Substitutions in a minibinder against a Rhodococcus acyl-CoA thioesterase domain-containing protein

The target sequence was: MATPPEFDVWIRLLTDLDFTAQERAAVLLDALPPGLFATLTMPVAIPTIEFTAHFTPEHLTADPRTLSPWYRLRHGTAWATDTLCVDESELFDSTGRLAARARQLRRILS

The binder began as this 76-residue design: SELIRLDPGNELELIDALARGEPVRVEVDARSQARLRAAFLSDPDAREKVRRLPDGTVTFRRSDDGSSITIIREPN

The predicted pose of the binder on its target:
């Protein structure tokens, strides 16, 4: 877990849609603000350029109704320049097993 | 632990709670966002989708075995 800037939270999706386990995980991986926001006093626009996620086999095939809706999400900025940053995320199910990882390239608009 | 229902208007609340060192539980209400993202993800046979939005183009790709996805946003 990167020291700063980072988020480490329990998280769940509130929805009445019939999501697959993969869809639920993908939405959660993209839910938090940029890791850099953990160190900022004011939000700036940091839109995503590219989001890539990899899922464990369980989250490709499992019936989400048999899974706890709560996940642990570790999310932070791995590196940044004046104009770009990369966030990395790990999503763990309620039992502590990895569900998915994501990497996200963002543009810093100043 | 503190419970936060995340939306664009309360991201600073989340940041403040984490700065206090408190355990945080986050709920995401993604009905509008979830419908858009579900439209990109809901076709299991699709390997690529392109969607034009007012402010740009979003491309979705899925690997052959389904184990990875990539979403790319290109502004106008």
């Amino acid at each position: 877990m990167a020291t700063p800037p980072e988020f480490d939270v329990w998280i769940r999706l509130l929805t009445d849609l019939d999501f697959t386990a993969q869809e639920r995980a993908a939405v959660l991986l993209d839910a938090l603000p940029p890791g850099l926001f953990a160190t900022l006093t004011m939000p700036v626009a940091i839109p995503t350029i590219e989001f890539t996620a990899h899922f464990t086999p369980e989250h490709l095939t499992a019936d989400p109704r048999t899974l706890s809706p709560w996940y642990r999400l570790r999310h932070g900025t791995a590196w940044a320049t004046d104009t770009l940053c990369v966030d990395e995320s790990e999503l763990f199910d309620s039992t502590g097993r990895l569900a998915a990882r994501a990497r996200q390239l963002r543009r810093i608009l100043s | 632990s503190e419970l936060i229902r995340l939306d664009p208007g309360n991201e600073l609340e989340l940041i403040d709670a984490l700065a206090r060192g408190e355990p945080v539980r986050v709920e995401v209400d993604a009905r509008s966002q979830a419908r858009l993202r579900a439209a990109f993800l809901s076709d299991p046979d699709a390997r690529e989708k392109v969607r034009r939005l007012p402010d740009g183009t979003v491309t979705f790709r899925r690997s052959d075995d389904g184990s990875s996805i990539t979403i790319i946003r290109e502004p106008n």

The site spanned two exposed strand edges of the target and the helices and loops between them. Binder residues 24 to 28 paired with target W10 to L14, and binder residues 67 to 73 with target I49 to F55. The binder's first helix lay on target F7, P33 and F37, and its second faced target E23 and D30.

All structures and effects on binding here are a prediction model's educated guesses, not measurements. Each candidate was compared with the template, the best design up to then.

We begin with A38I, I69K and I71N. Binder A38 had no steady contact, while I69 and I71 paired with the target's strand and packed on its F51. With these substitutions, the binder was predicted to hold the target about as firmly. The pose shifted, both strand pairings vanished, and N71 met target P34. New contacts elsewhere may have compensated. The template stayed.

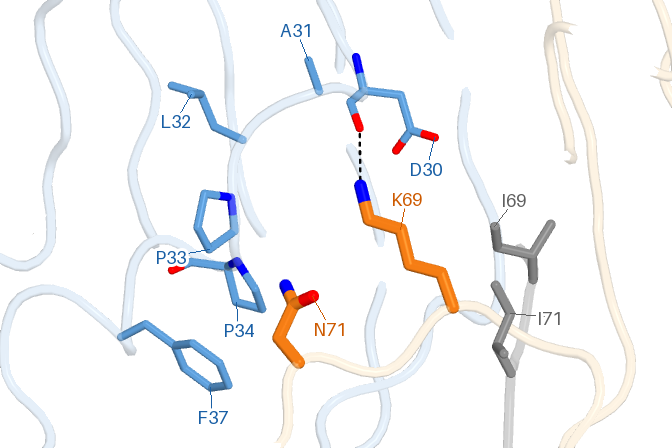
I69K and I71N near target P33, P34 and F37, with the old binder laid onto the new pose, old side chains gray, new ones orange and target residues blue. Dashes in these pictures mark polar contacts in a single prediction; some don't hold up in repeat predictions, and the text doesn't count them.

Next came A30G and D65E, at loop positions that grazed target L13 and L60, respectively. The model said the interface stayed about as strong. Both new residues made only glancing contacts, suggesting little was at stake, and neither was kept.

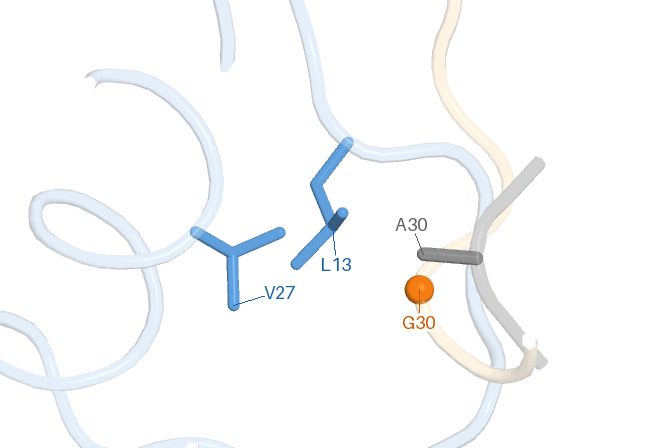
A30G with target L13 and V27.

Then came V28M and T70Y. Binder V28 nestled against target I11, L13 and A31, and T70 hydrogen-bonded to target T52. The pair was likely a large setback, and was dropped. The model could no longer place the binder reliably. Either larger side chain might have crowded a paired strand.

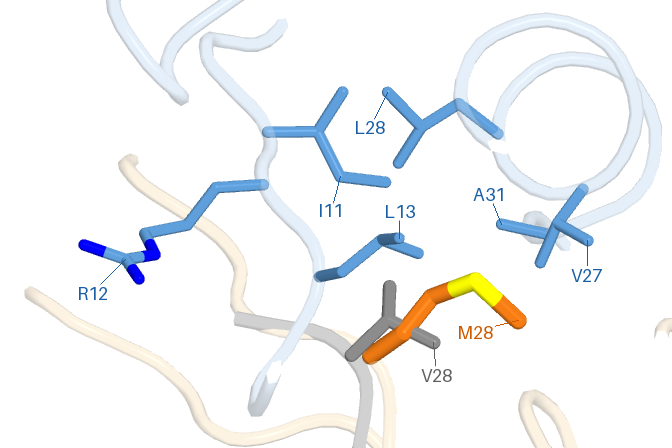
V28M with target I11, L13 and A31.

Another candidate combined V28Q, S42R and R62N. Besides V28's hydrophobic contacts, the binder had hydrogen bonds from the S42 backbone to target E23 and from R62 to target Q22. Under these substitutions, predicted affinity moved downward, so the template stood. Q28 retained valine's contacts, N62 still bonded to Q22, and R42 formed a salt bridge with E23. Putting a polar amide among hydrophobic residues may have been the cost, though it was not tested alone.

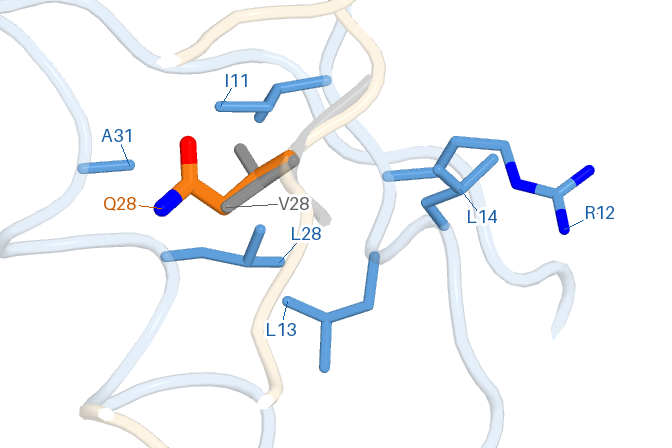
V28Q with target I11, L13 and A31.

E27K came with A38N. Binder E27 lay on target R12 and L14, forming a salt bridge with the arginine, while A38 had no regular partner. The target was predicted to find this a far looser partner, and it was discarded. No trustworthy pose emerged. Lysine could have repelled R12, although asparagine, a poor helix former, may also have contributed.

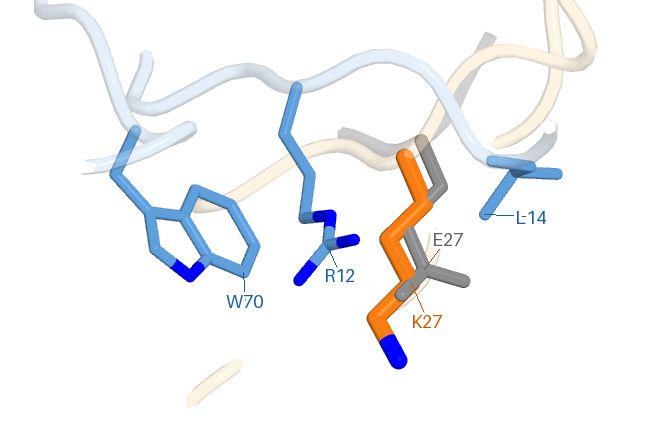
E27K with target R12, L14 and W70.

The following candidate carried L12M and S68R. Binder L12 made no lasting contact, and S68 touched target H54. With these, the binder was predicted to hold the target more firmly, and this became the template. R68 stretched across target T52 and H54, while M12 remained uninvolved. The wider coverage may have helped, but the credit could not be divided.

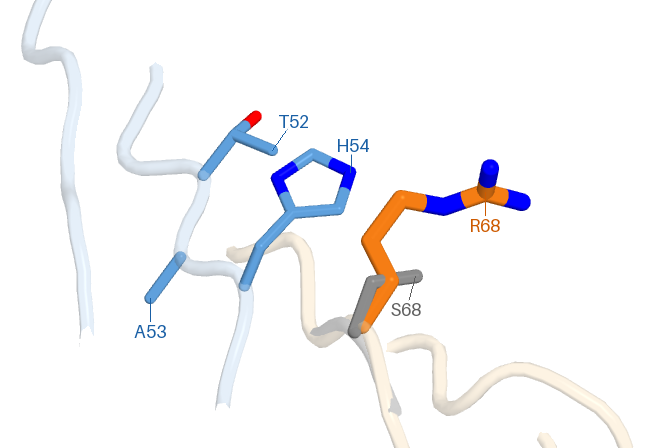
S68R with target T52, A53 and H54.

Next were L18V and R31L. Binder L18 rested on target F7 and V9, and R31 brushed target T15 and L17. The model said the interface held up about equally. The shorter V18 kept only F7, and L31 had no steady partner, so the lost contacts seemed dispensable. Neither substitution was retained.

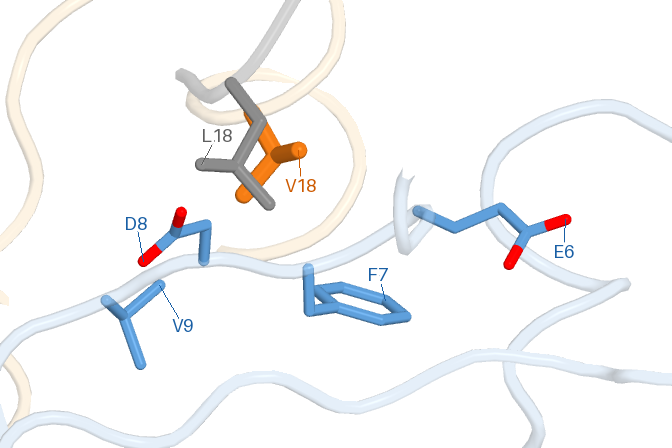
L18V with target F7 and V9.

Then came E11D, R35I and S67Y. Binder E11 packed on target P33, R35 had no consistent contact, and the S67 backbone bonded to target F55. The combination was likely a setback, and was set aside. D11 kept P33, I35 stayed unengaged, and Y67 kept its bond while adding target P57 and L60. Binder I69 slipped off target F51, but the contacts offered no clear explanation.

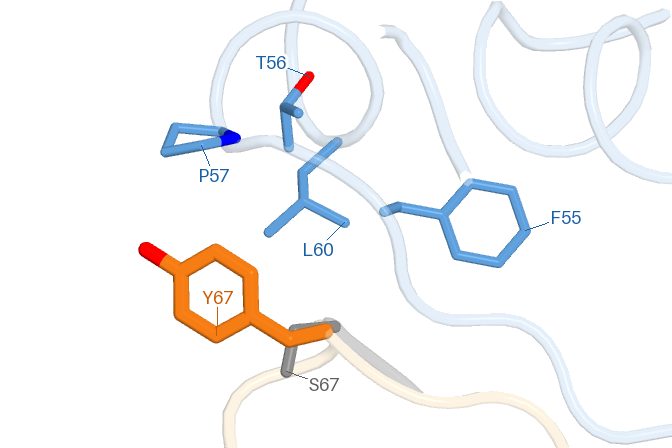
S67Y with target F55, P57 and L60.

I15V was paired with R35K. Binder I15 sat against target F7, F37 and A38, with R35 again free of steady contacts. Under this pair, predicted affinity scarcely moved, and the template remained. V15 reached the same residues and K35 none, suggesting that a smaller branched side chain sufficed at 15.

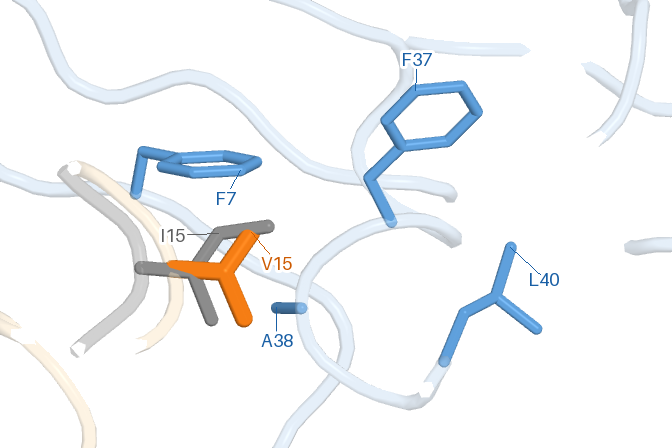
I15V with target F7, F37 and A38.

I15V returned with A19K and A38L, replacing two binder alanines that lacked stable contacts. The target was expected to find this an essentially unchanged partner. V15 kept its contacts, K19 bonded to the backbone of target L40, and L38 reached target V27. These additions apparently offered little net benefit, and none was adopted here.

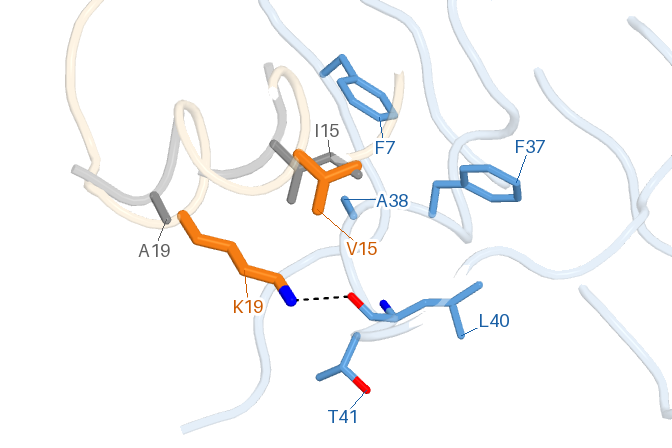
I15V and A19K with target F7, F37 and L40.

A38L was then combined with S42A and K49M. None of the three old residues held a steady contact in this template. With these substitutions, the binder was predicted to grip more firmly, giving a new template. L38 now packed on target F19, E23 and V27, A42 skimmed E23, and M49 made no regular contact. Since A38L had appeared before without a gain, its fuller packing may have depended on its companions, perhaps the smaller residue one helical turn away.

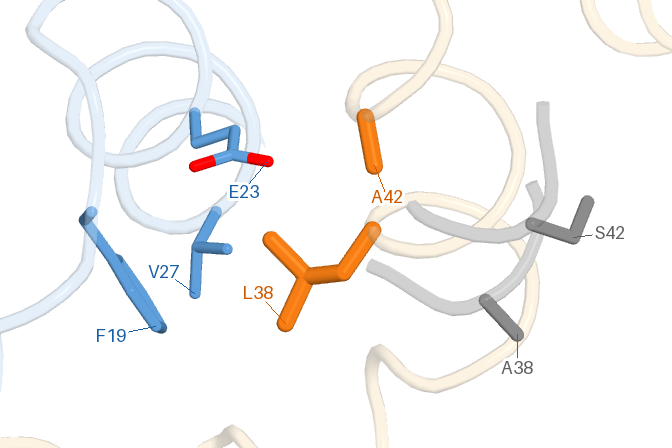
A38L and S42A with target F19, E23 and V27, the old binder laid onto the new pose.

Next came A30L and the reversion R68S. Binder A30 by now touched target V27, and R68 covered target T52 and H54. The model said the pair strengthened the interface, and both were carried forward. L30 reached target F19 as well as V27, plausibly extending the hydrophobic cluster around binder L38. S68 touched only H54, while binder T70 regained its bond to T52. Arginine at 68 therefore seemed unnecessary in this setting.

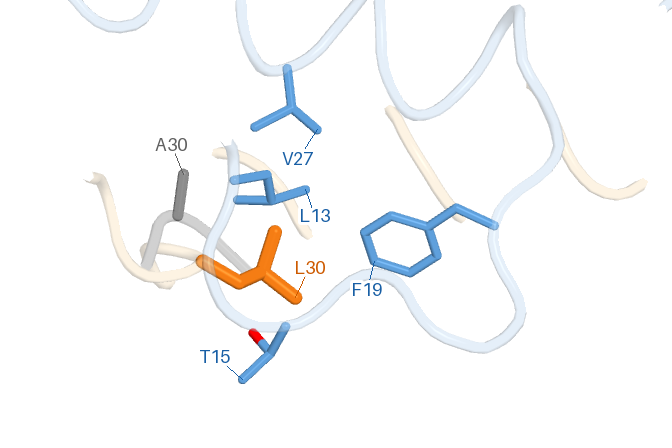
A30L with target F19 and V27.

D29E and S67T followed. Binder D29 lightly touched target L13 and L14, and S67 bonded through its backbone to target F55. This was likely a wash, leaving the template in place. E29 packed on L14 and bonded to target T15, and T67 added target L60. Binder L6 lost target L32, possibly offsetting those gains.

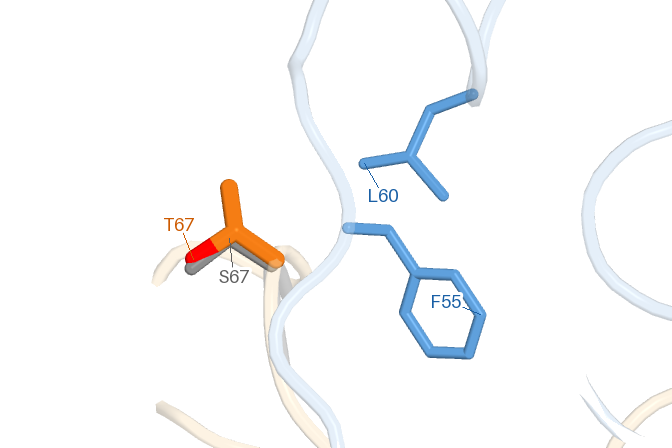
S67T with target F55 and L60.

Then came E11R and S68Y, where the old residues touched target P33 and H54, respectively. Under these substitutions, computed affinity fell, and they were left behind. R11 added target F37 and Y68 added target T52, but binder T70 lost its hydrogen bond to T52. That loss may have mattered, although the bond had also been absent from an earlier template.

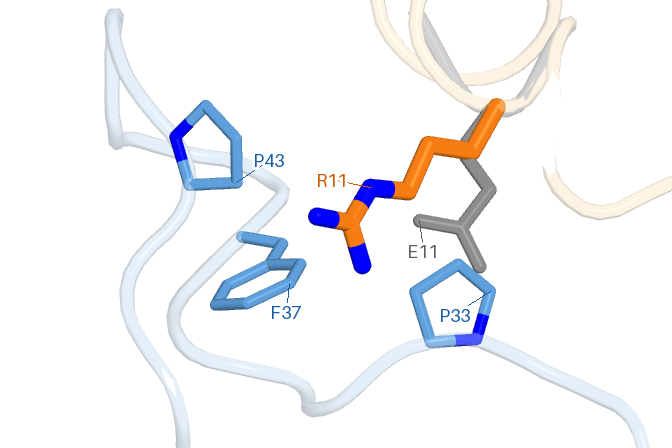
E11R with target P33, F37 and P43.

Another candidate carried E11Q, R25L and I71T. The original residues packed on target P33, W70 and F51, respectively. The target was predicted to find it a looser partner, so it was not kept. The pose shifted, Q11 moved to target F37, and L25 spread onto target R12 and L14. T71 kept its backbone bond but stopped packing on F51, so lost hydrophobic contact was one possible cause.

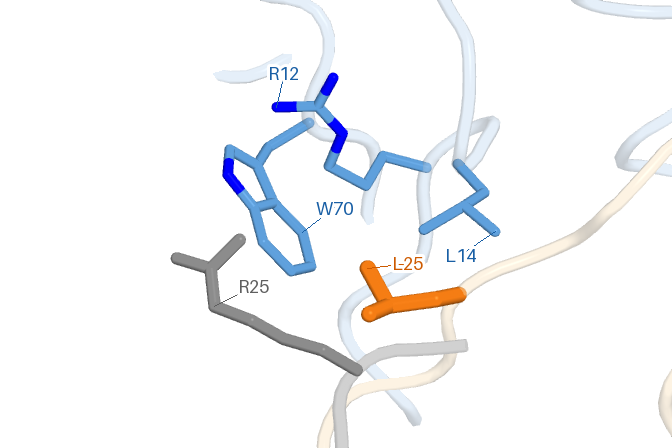
R25L with target R12, L14 and W70, the old binder laid onto the new pose.

E11Q was also tried with A19K. Binder E11 lay on target P33, and A19 had no steady partner. With these, the binder was predicted to hold on about as firmly, and the template stood. Q11 stayed on P33, and K19 bonded to the backbone of target A38. This tolerance pointed toward R25L or I71T as the previous candidate's problem.

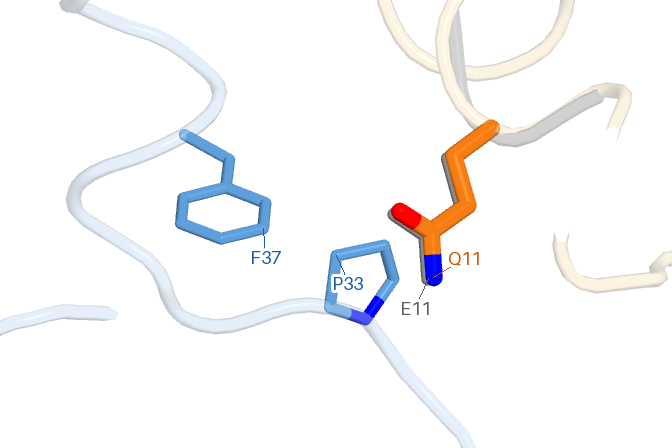
E11Q with target P33 and F37.

The best design carried L12M, A30L, A38L, S42A and K49M, with serine restored at 68. It was predicted to bind far better than the starting design, through a confidently modelled interface.

Its sequence was: SELIRLDPGNEMELIDALARGEPVRVEVDLRSQARLRLAFLADPDAREMVRRLPDGTVTFRRSDDGSSITIIREPN

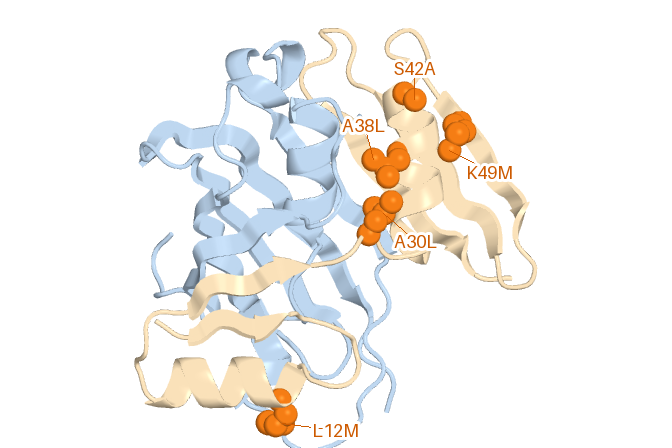
The whole final complex, target pale blue and binder pale orange, with side chains that differ from the start as orange spheres.

So what did this target want? The predictions favored backbone pairing along both strand edges, with binder V24, V26 and V28 on one side and I69, T70 and I71 on the other. They favored a branched hydrophobic residue at binder 15 against target F7 and F37, and leucines at 30 and 38 over target F19 and V27, alongside alanine at 42. Binder R37 retained its salt bridge with target D30, and serine sufficed at 67 and 68.

The predictions argued for avoiding a longer or polar residue at binder 28, a positive charge at 27 beside target R12, and tyrosine at 67, 68 or 70. Each warning came from combined substitutions and so remained an inference. Extra contacts at the margins were no guarantee of better predicted binding.